# Mutating a minibinder against histone deacetylase 6

Target, from histone deacetylase 6: MAKCDHSEAVQPVPESGVNVSASCEDCGNMDENWVCLHCYKTLCGRFAKEHMLQHSSAAGHQVVLSAADLSTWCYGCDSYVDNDKTQAAKDSAHASKFGN

Starting binder: SREMRRLLRALERVKEKNRGNPDVKEILEDAFVEAREEFRPKDPDLAASMYTKIEKANSFAELEALMDEIREILQ

A model of the two together, with the target as the first chain:
């Protein structure tokens, strides 16, 4: 009966919205970045320098959005998460990627 | 490998659905949508990489080349 409790820490989308084209804030990596749904930092994934995983470990922020495919992943649950807590971020990211 | 087969099948459906369609951007958006519904592997960075390859394809020929790469992996 466990469900993803980490989604409760997801924060409202910033007024500026999600920007799927942003570079990794730590190293400038341009592709396959992630957006933390707690603090909305953009950081790179495993095939670059893995700054998002490092951030998750250091800050305890578990739920992230892929700028590439708009999926939402929870590191703590080691699974995709899709619920009402992540949907606003996914909608904002969709608008950023597709203009609608 | 099962997830890669699902991705290939989704791309094949998009290719057939868009036979004769000159609008490359429409074709690539369809491929993204089809793959997103079918391809959710337990390796989220691998998923992001494959979707990025789909998005960066600029022609039907480049999409076909990606499909050929997937077929080689599945051999």
């Amino acid at each position: 009966m466990a469900k993803c409790d980490h989604s409760e820490a997801v924060q409202p989308v910033p007024e500026s919205g999600v920007n799927v084209s942003a570079s990794c804030e730590d190293c400038g990596n341009m592709d396959e970045n992630w957006v933390c749904l707690h603090c909305y930092k953009t950081l790179c994934g495993r095939f670059a320098k893995e700054h998002m995983l490092q951030h998750s470990s250091a800050a305890g922020h578990q739920v992230v959005l892929s700028a590439a495919d708009l999926s939402t992943w929870c590191y703590g649950c080691d699974s995709y998460v899709d619920n009402d807590k992540t949907q606003a971020a996914k909608d904002s990211a969709h608008a950023s990627k597709f203009g609608n | 490998s099962r997830e890669m087969r699902r991705l290939l099948r989704a791309l094949e459906r998009v290719k057939e659905k868009n036979r004769g369609n000159p609008d490359v951007k429409e074709i690539l958006e369809d491929a993204f949508v089809e793959a997103r519904e079918e391809f959710r592997p337990k390796d989220p960075d691998l998923a992001a990489s494959m979707y990025t390859k789909i998005e960066k394809a600029n022609s039907f020929a480049e999409l076909e080349a990606l499909m050929d790469e997937i077929r080689e992996i599945l051999q």

All structures and outcomes here are computed predictions, and none has been tested experimentally.

## P41D and D43A

Predicted affinity is much lower than for the starting binder, which remains the parent sequence. In the parent's loop, P41 makes a backbone hydrogen bond to target Y80, and D43 forms a salt bridge with target R46. The mutant cannot be placed reliably on the target. Losing the charge pair could contribute, as could loosening the loop by removing proline.

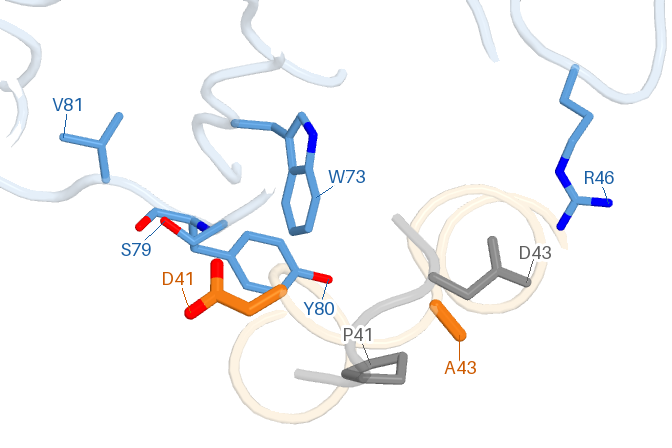
P41D and D43A overlaid on the parent's pose, with old side chains in gray, new ones in orange and target residues, including R46 and Y80, in blue. Here and below, any dashes link polar atoms that lie close in one sampled model; the text follows the consensus of the predictions, so the two can differ.

## F32K and E55M

This pair is predicted to weaken binding. F32 on binder helix 2 rests against target D69, K97 and F98, while E55 on helix 3 pairs with target K97. Neither replacement keeps a stable contact, so an aromatic surface and a salt bridge disappear together.

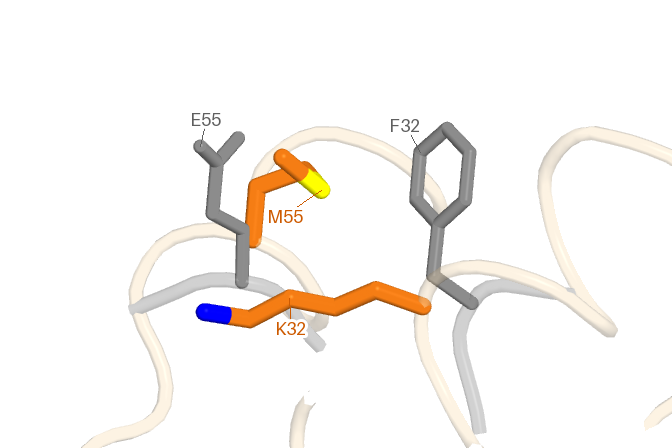
F32K and E55M, with the parent overlaid on the mutant's pose and no target residue near enough to draw.

## K42R and L46E

These mutations are predicted to be harmless, but bring no gain and are not kept. Binder loop residue 42 only grazes target W73 as either lysine or arginine, and residue 46 on helix 3 stays at the fringe of target F47. Such light contact may explain the tolerance.

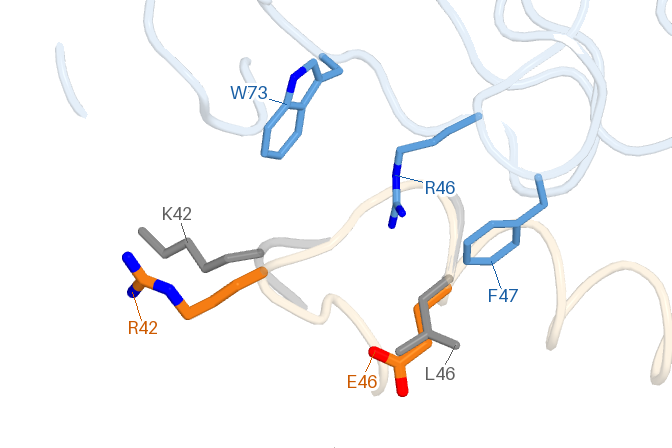
K42R and L46E beside target R46, F47 and W73.

## E29A and E55D

Predicted affinity is about the same, and the parent sequence stays. Binder residue 29 on helix 2 merely brushes target F98 before and after. At binder position 55, the shorter aspartate still reaches target K97, suggesting that either acid can serve.

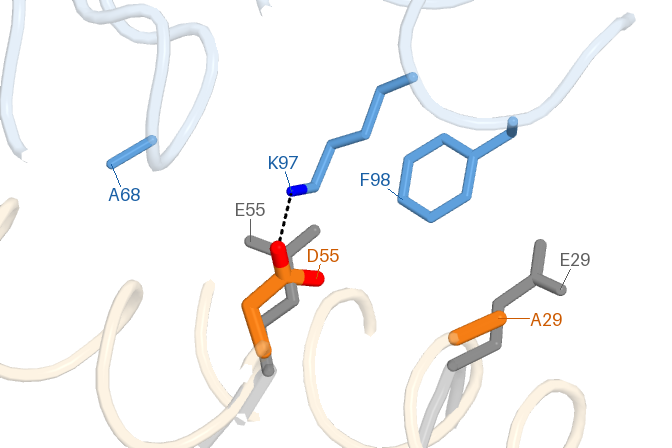
E29A and E55D with target A68, K97 and F98.

## D45V and A48Y

The mutant comes out far behind in the prediction, with no dependable binding position. D45 on binder helix 3 hydrogen-bonds to target W34 and the backbone of target R46, which a valine side chain cannot do. Binder A48 lies just off target E32, S66, A68 and D69, where tyrosine may not fit. Either change could be responsible.

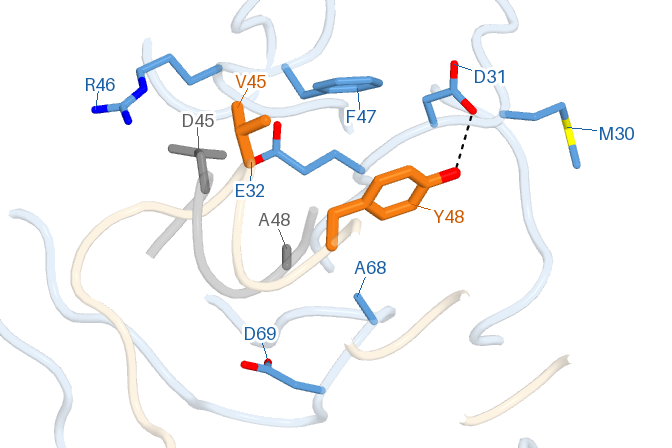
D45V and A48Y among target E32, R46, F47, A68 and D69.

## F32H and Y51P

Together these are predicted to impair binding, and the binder's placement becomes uncertain. Binder F32 and Y51 both lean on target D69 in the parent sequence. Histidine is more polar than phenylalanine, while proline removes the tyrosine ring and may distort helix 3.

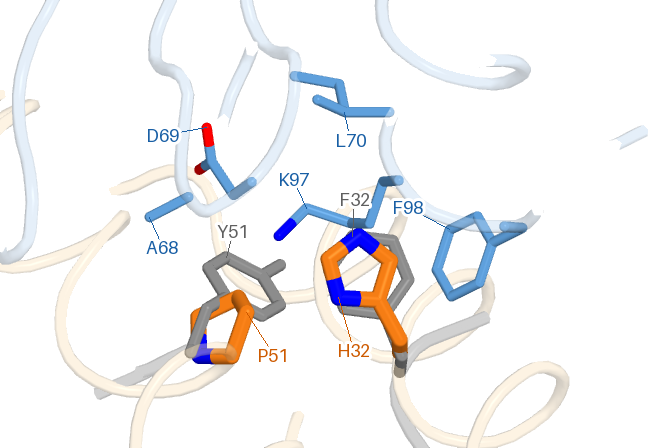
F32H and Y51P near target A68, D69, K97 and F98.

## R36E and P44H

Predicted affinity drops sharply, and no convincing complex forms. P44 on binder helix 3 nestles against target W34, W73 and Y80, an aromatic cluster that may poorly accommodate a larger, polar histidine. On helix 2, R36E also puts a negative charge near target D69.

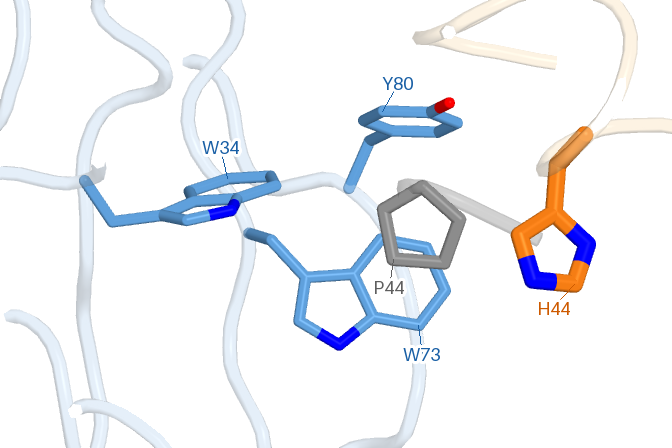
P44H overlaid on the parent's pose against target W34, W73 and Y80.

## P41F and S49R

This mutant is predicted to improve binding and becomes the parent sequence. S49 on binder helix 3 touches only target F47. Arginine keeps that contact and reaches target E32 for a salt bridge, a plausible source of the gain, though it is not tested alone. Binder F41 only skims target W73 and Y80, without proline's backbone hydrogen bond.

Elsewhere, binder R36 picks up target D69 and Y80, while binder R40 lets go of target Y80 and D82.

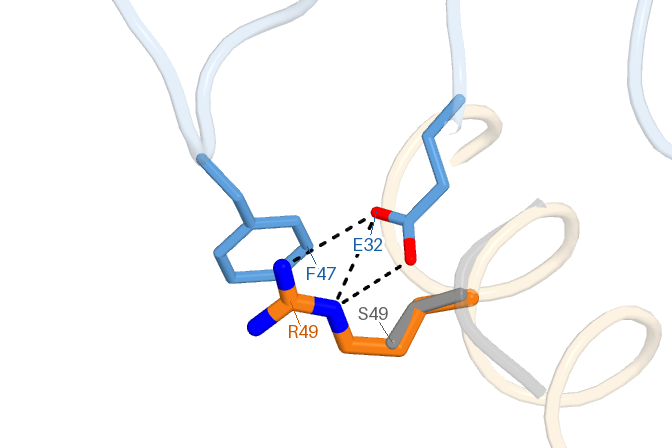
S49R with target E32 and F47.

## A48K

This single mutation is predicted to be very harmful, leaving no trustworthy pose. Binder A48 sits close to target S66, A68 and D69. Lysine might seem a good partner for that aspartate, but this result and the earlier mutant containing A48Y both suggest too little room for a large side chain.

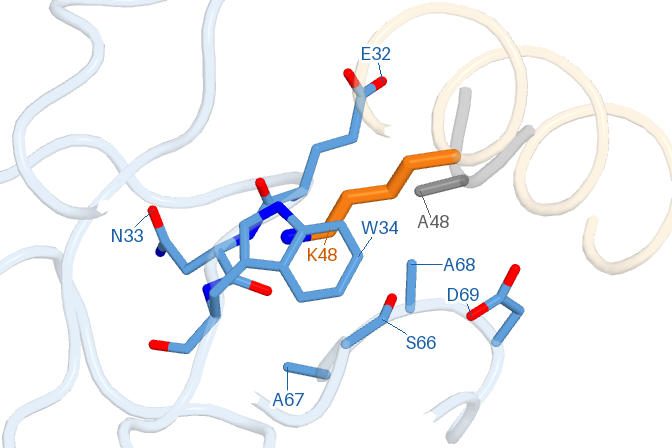
A48K overlaid on the parent's pose near target E32, W34, S66, A68 and D69.

## M50R and E55M

Predicted affinity is far lower. Residue 50 on binder helix 3 has no lasting target contact in either form, while E55M again removes the salt bridge to target K97. Binder R36 also loses its hold on target D69 and Y80. The lost charge pairs are a likely cause, although M50R could act indirectly.

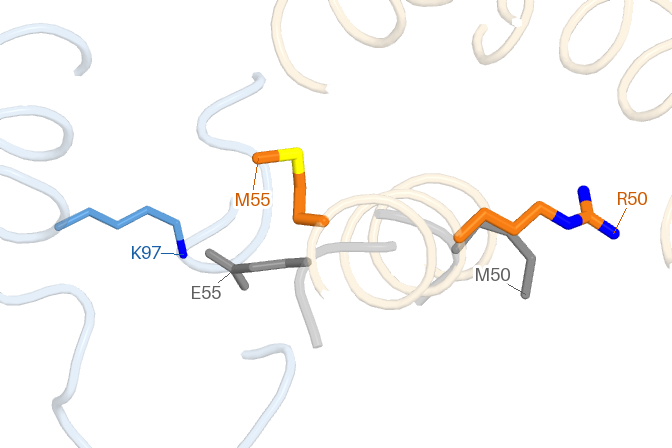
M50R and E55M with target K97.

## E29R

E29R comes out ahead in the prediction and is carried forward. Neither glutamate nor arginine at this helix 2 position steadily engages the target, so the contacts do not explain the gain.

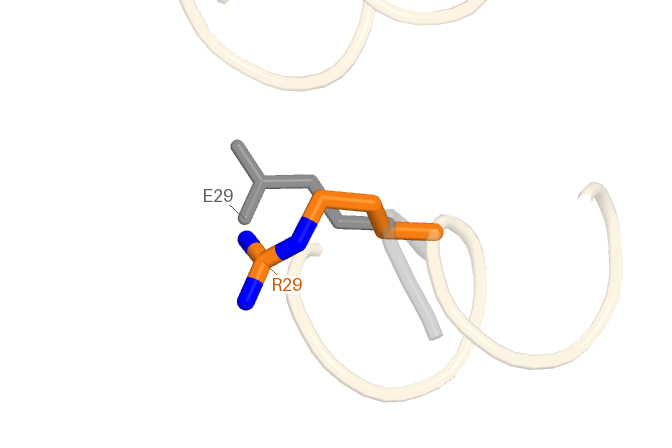
E29R, with no target residue close enough to draw.

## R36K and P44V

The pair is predicted to strengthen binding, and both join the parent sequence. Binder K36 keeps arginine's salt bridge to target D69 and its packing against target Y80, and adds hydrogen bonds to target S71 and Y80. Binder V44, compact and nonpolar like proline, occupies the same aromatic cluster.

Nearby, binder E37 now engages target S71 and Y80, and binder K42 trades a hydrogen bond to the backbone of target D78 for a salt bridge with it. The richer polar network probably helps, but neither mutation can be credited separately.

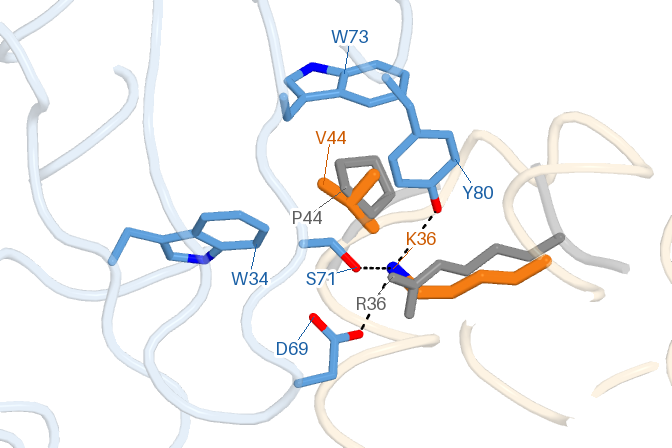
R36K and P44V with target W34, D69, S71, W73 and Y80.

## E37F and F41V

This mutant falls far behind in the prediction and has no well-defined placement. E37 on binder helix 2 lies against target M1 and Y80 and hydrogen-bonds to target S71, a bond that a phenyl ring cannot make. In the current parent sequence, F41 has a backbone hydrogen bond to target Y80, which valine might disturb by reshaping the loop.

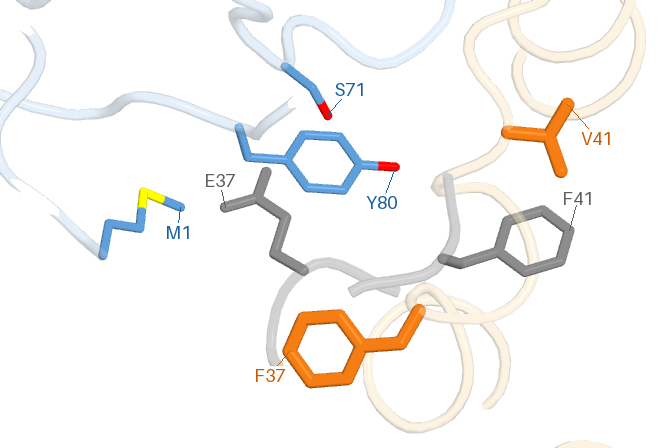
E37F and F41V overlaid on the parent's pose beside target M1, S71 and Y80.

## E37H

Changing only binder residue 37 is predicted to impair binding severely, again without a reliable pose. Histidine removes a negative charge near target D82, which might look attractive. Glutamate's fit against target M1, S71 and Y80 apparently matters more than that repulsion.

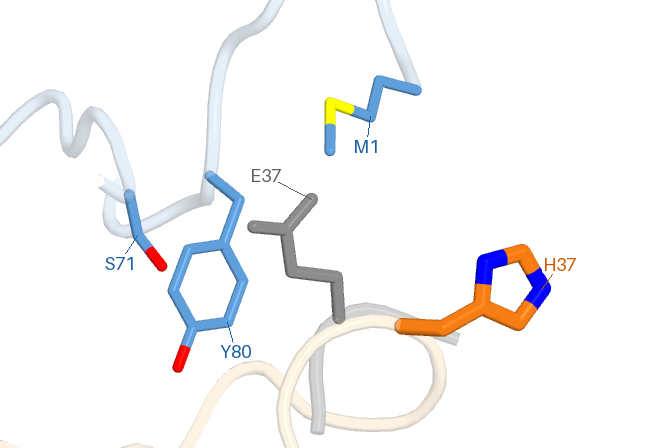
E37H overlaid on the parent's pose beside target M1, S71 and Y80.

## D23N and A47R

Predicted affinity is much lower. Binder loop residue 23 makes no persistent target contact either way. A47 on helix 3 lightly touches target D69 and Y80, and arginine packs against both and forms a salt bridge with the aspartate. However, binder K36 loses its own bridge to target D69 and its hydrogen bonds to target S71 and Y80.

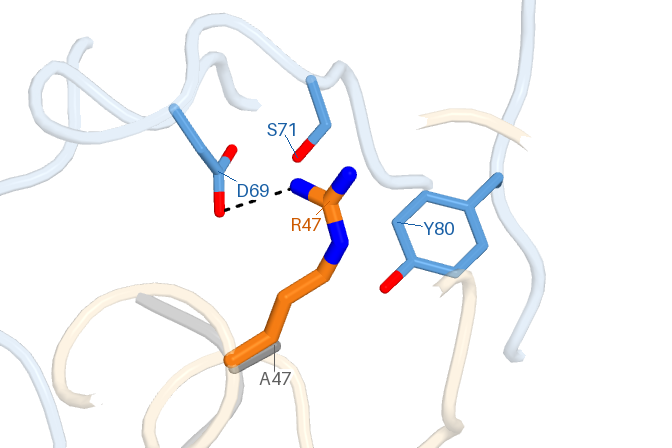
A47R with target D69, S71 and Y80.

## A47R

On its own, A47R is also predicted to be very harmful, so the drop does not require D23N. Binder R47 again takes target D69, and binder K36 loses the same polar contacts. The two basic residues appear to compete for one site, and the new salt bridge seems to cost more than it adds.

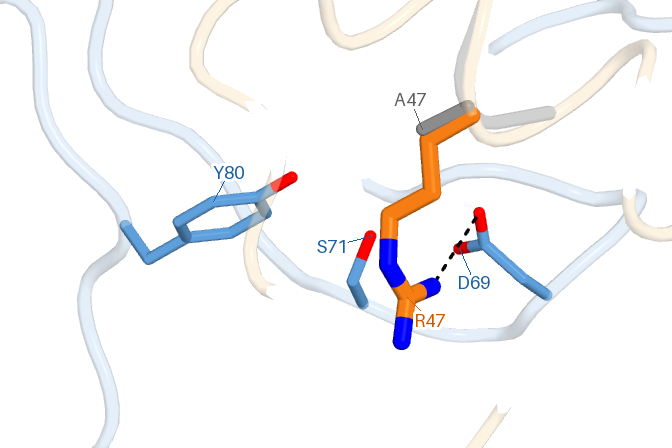
A47R as a single mutation, near target D69, S71 and Y80.

## V44P and A47R

This combination is predicted to weaken binding greatly. The restored binder P44 contacts target W34, W73 and Y80 as valine does. Binder R47 still pairs with target D69 at the apparent expense of K36, so proline offers no rescue.

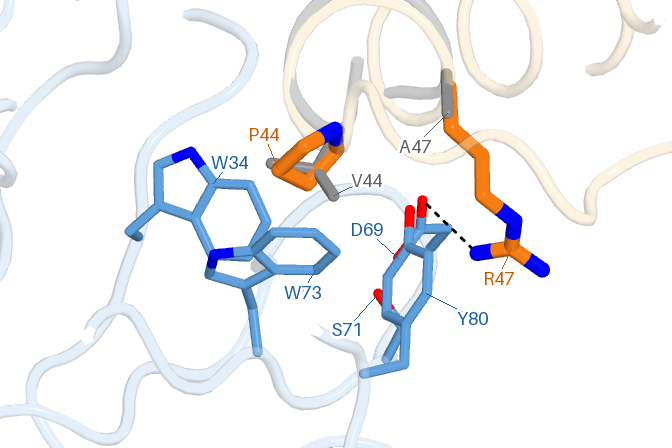
V44P and A47R with target W34, D69, S71, W73 and Y80.

## K36R and Y51F

Predicted affinity is far lower, although both changes are conservative. Binder R36 loses lysine's polar network and only brushes target D69, L70, H94 and F98, while binder E37 loses target S71 and Y80. Binder F51, lacking the hydroxyl, still packs against target D69 but no longer against target A68.

Arginine at position 36 does pair with target D69 in an earlier parent sequence, so its effect may depend on context, and Y51F may share the blame.

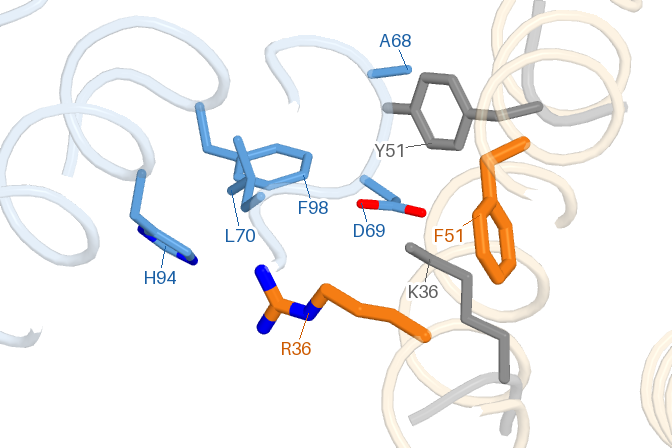
K36R and Y51F, with the parent overlaid on the mutant's pose, near target A68, D69, L70, H94 and F98.

## E55M

Alone, E55M comes out far behind in the prediction, and the binder has no settled position. Neutral methionine cannot form the salt bridge to target K97. Every mutant containing E55M has lower predicted affinity, while the one with E55D holds level, which points to the negative charge as the important feature.

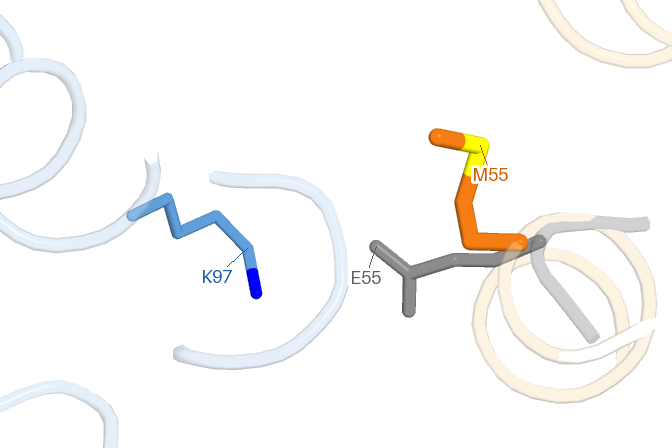
E55M with target K97.

## The best design and what the target wants

The best design carries E29R, R36K, P41F, P44V and S49R. Its predicted affinity is much higher than the starting binder's, and its interface is modelled with confidence.

Final binder: SREMRRLLRALERVKEKNRGNPDVKEILRDAFVEAKEEFRFKDVDLAARMYTKIEKANSFAELEALMDEIREILQ

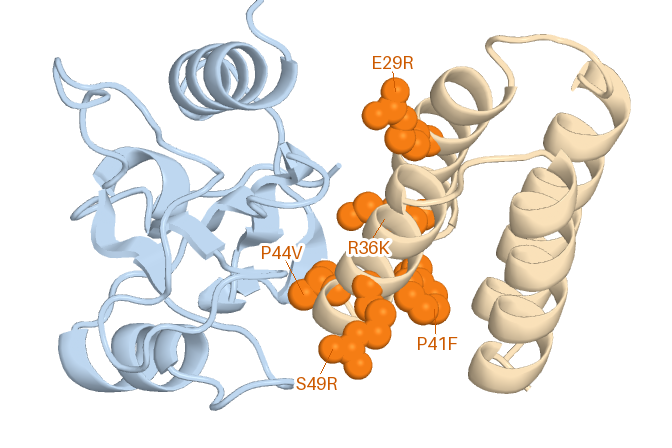
The final complex, with the target in pale blue, the binder in pale orange and the mutated side chains as orange spheres.

The predictions favor a compact nonpolar residue at binder position 44, set against target W34, W73 and Y80. Beside it, they favor lysine at 36 and glutamate at 37, forming a polar network with target D69, S71 and Y80. Binder position 55 does best with an acid facing target K97.

The favored design also pairs binder K42, D43 and R49 with target D78, R46 and E32, respectively. Binder D45 hydrogen-bonds to target W34, binder L46 and R49 cover target F47, and binder Y51 rests on target A68 and D69. These positions change only in double mutants, so their individual roles are less certain. Arginine at binder position 29 is favored without an evident contact.

The predictions argue against large side chains at binder positions 47 and 48, where alanine seems to leave the room needed, against aromatic rings at 37, and against removing the charge at 55. Above all, they disfavor a new salt bridge that takes its partner from an existing network.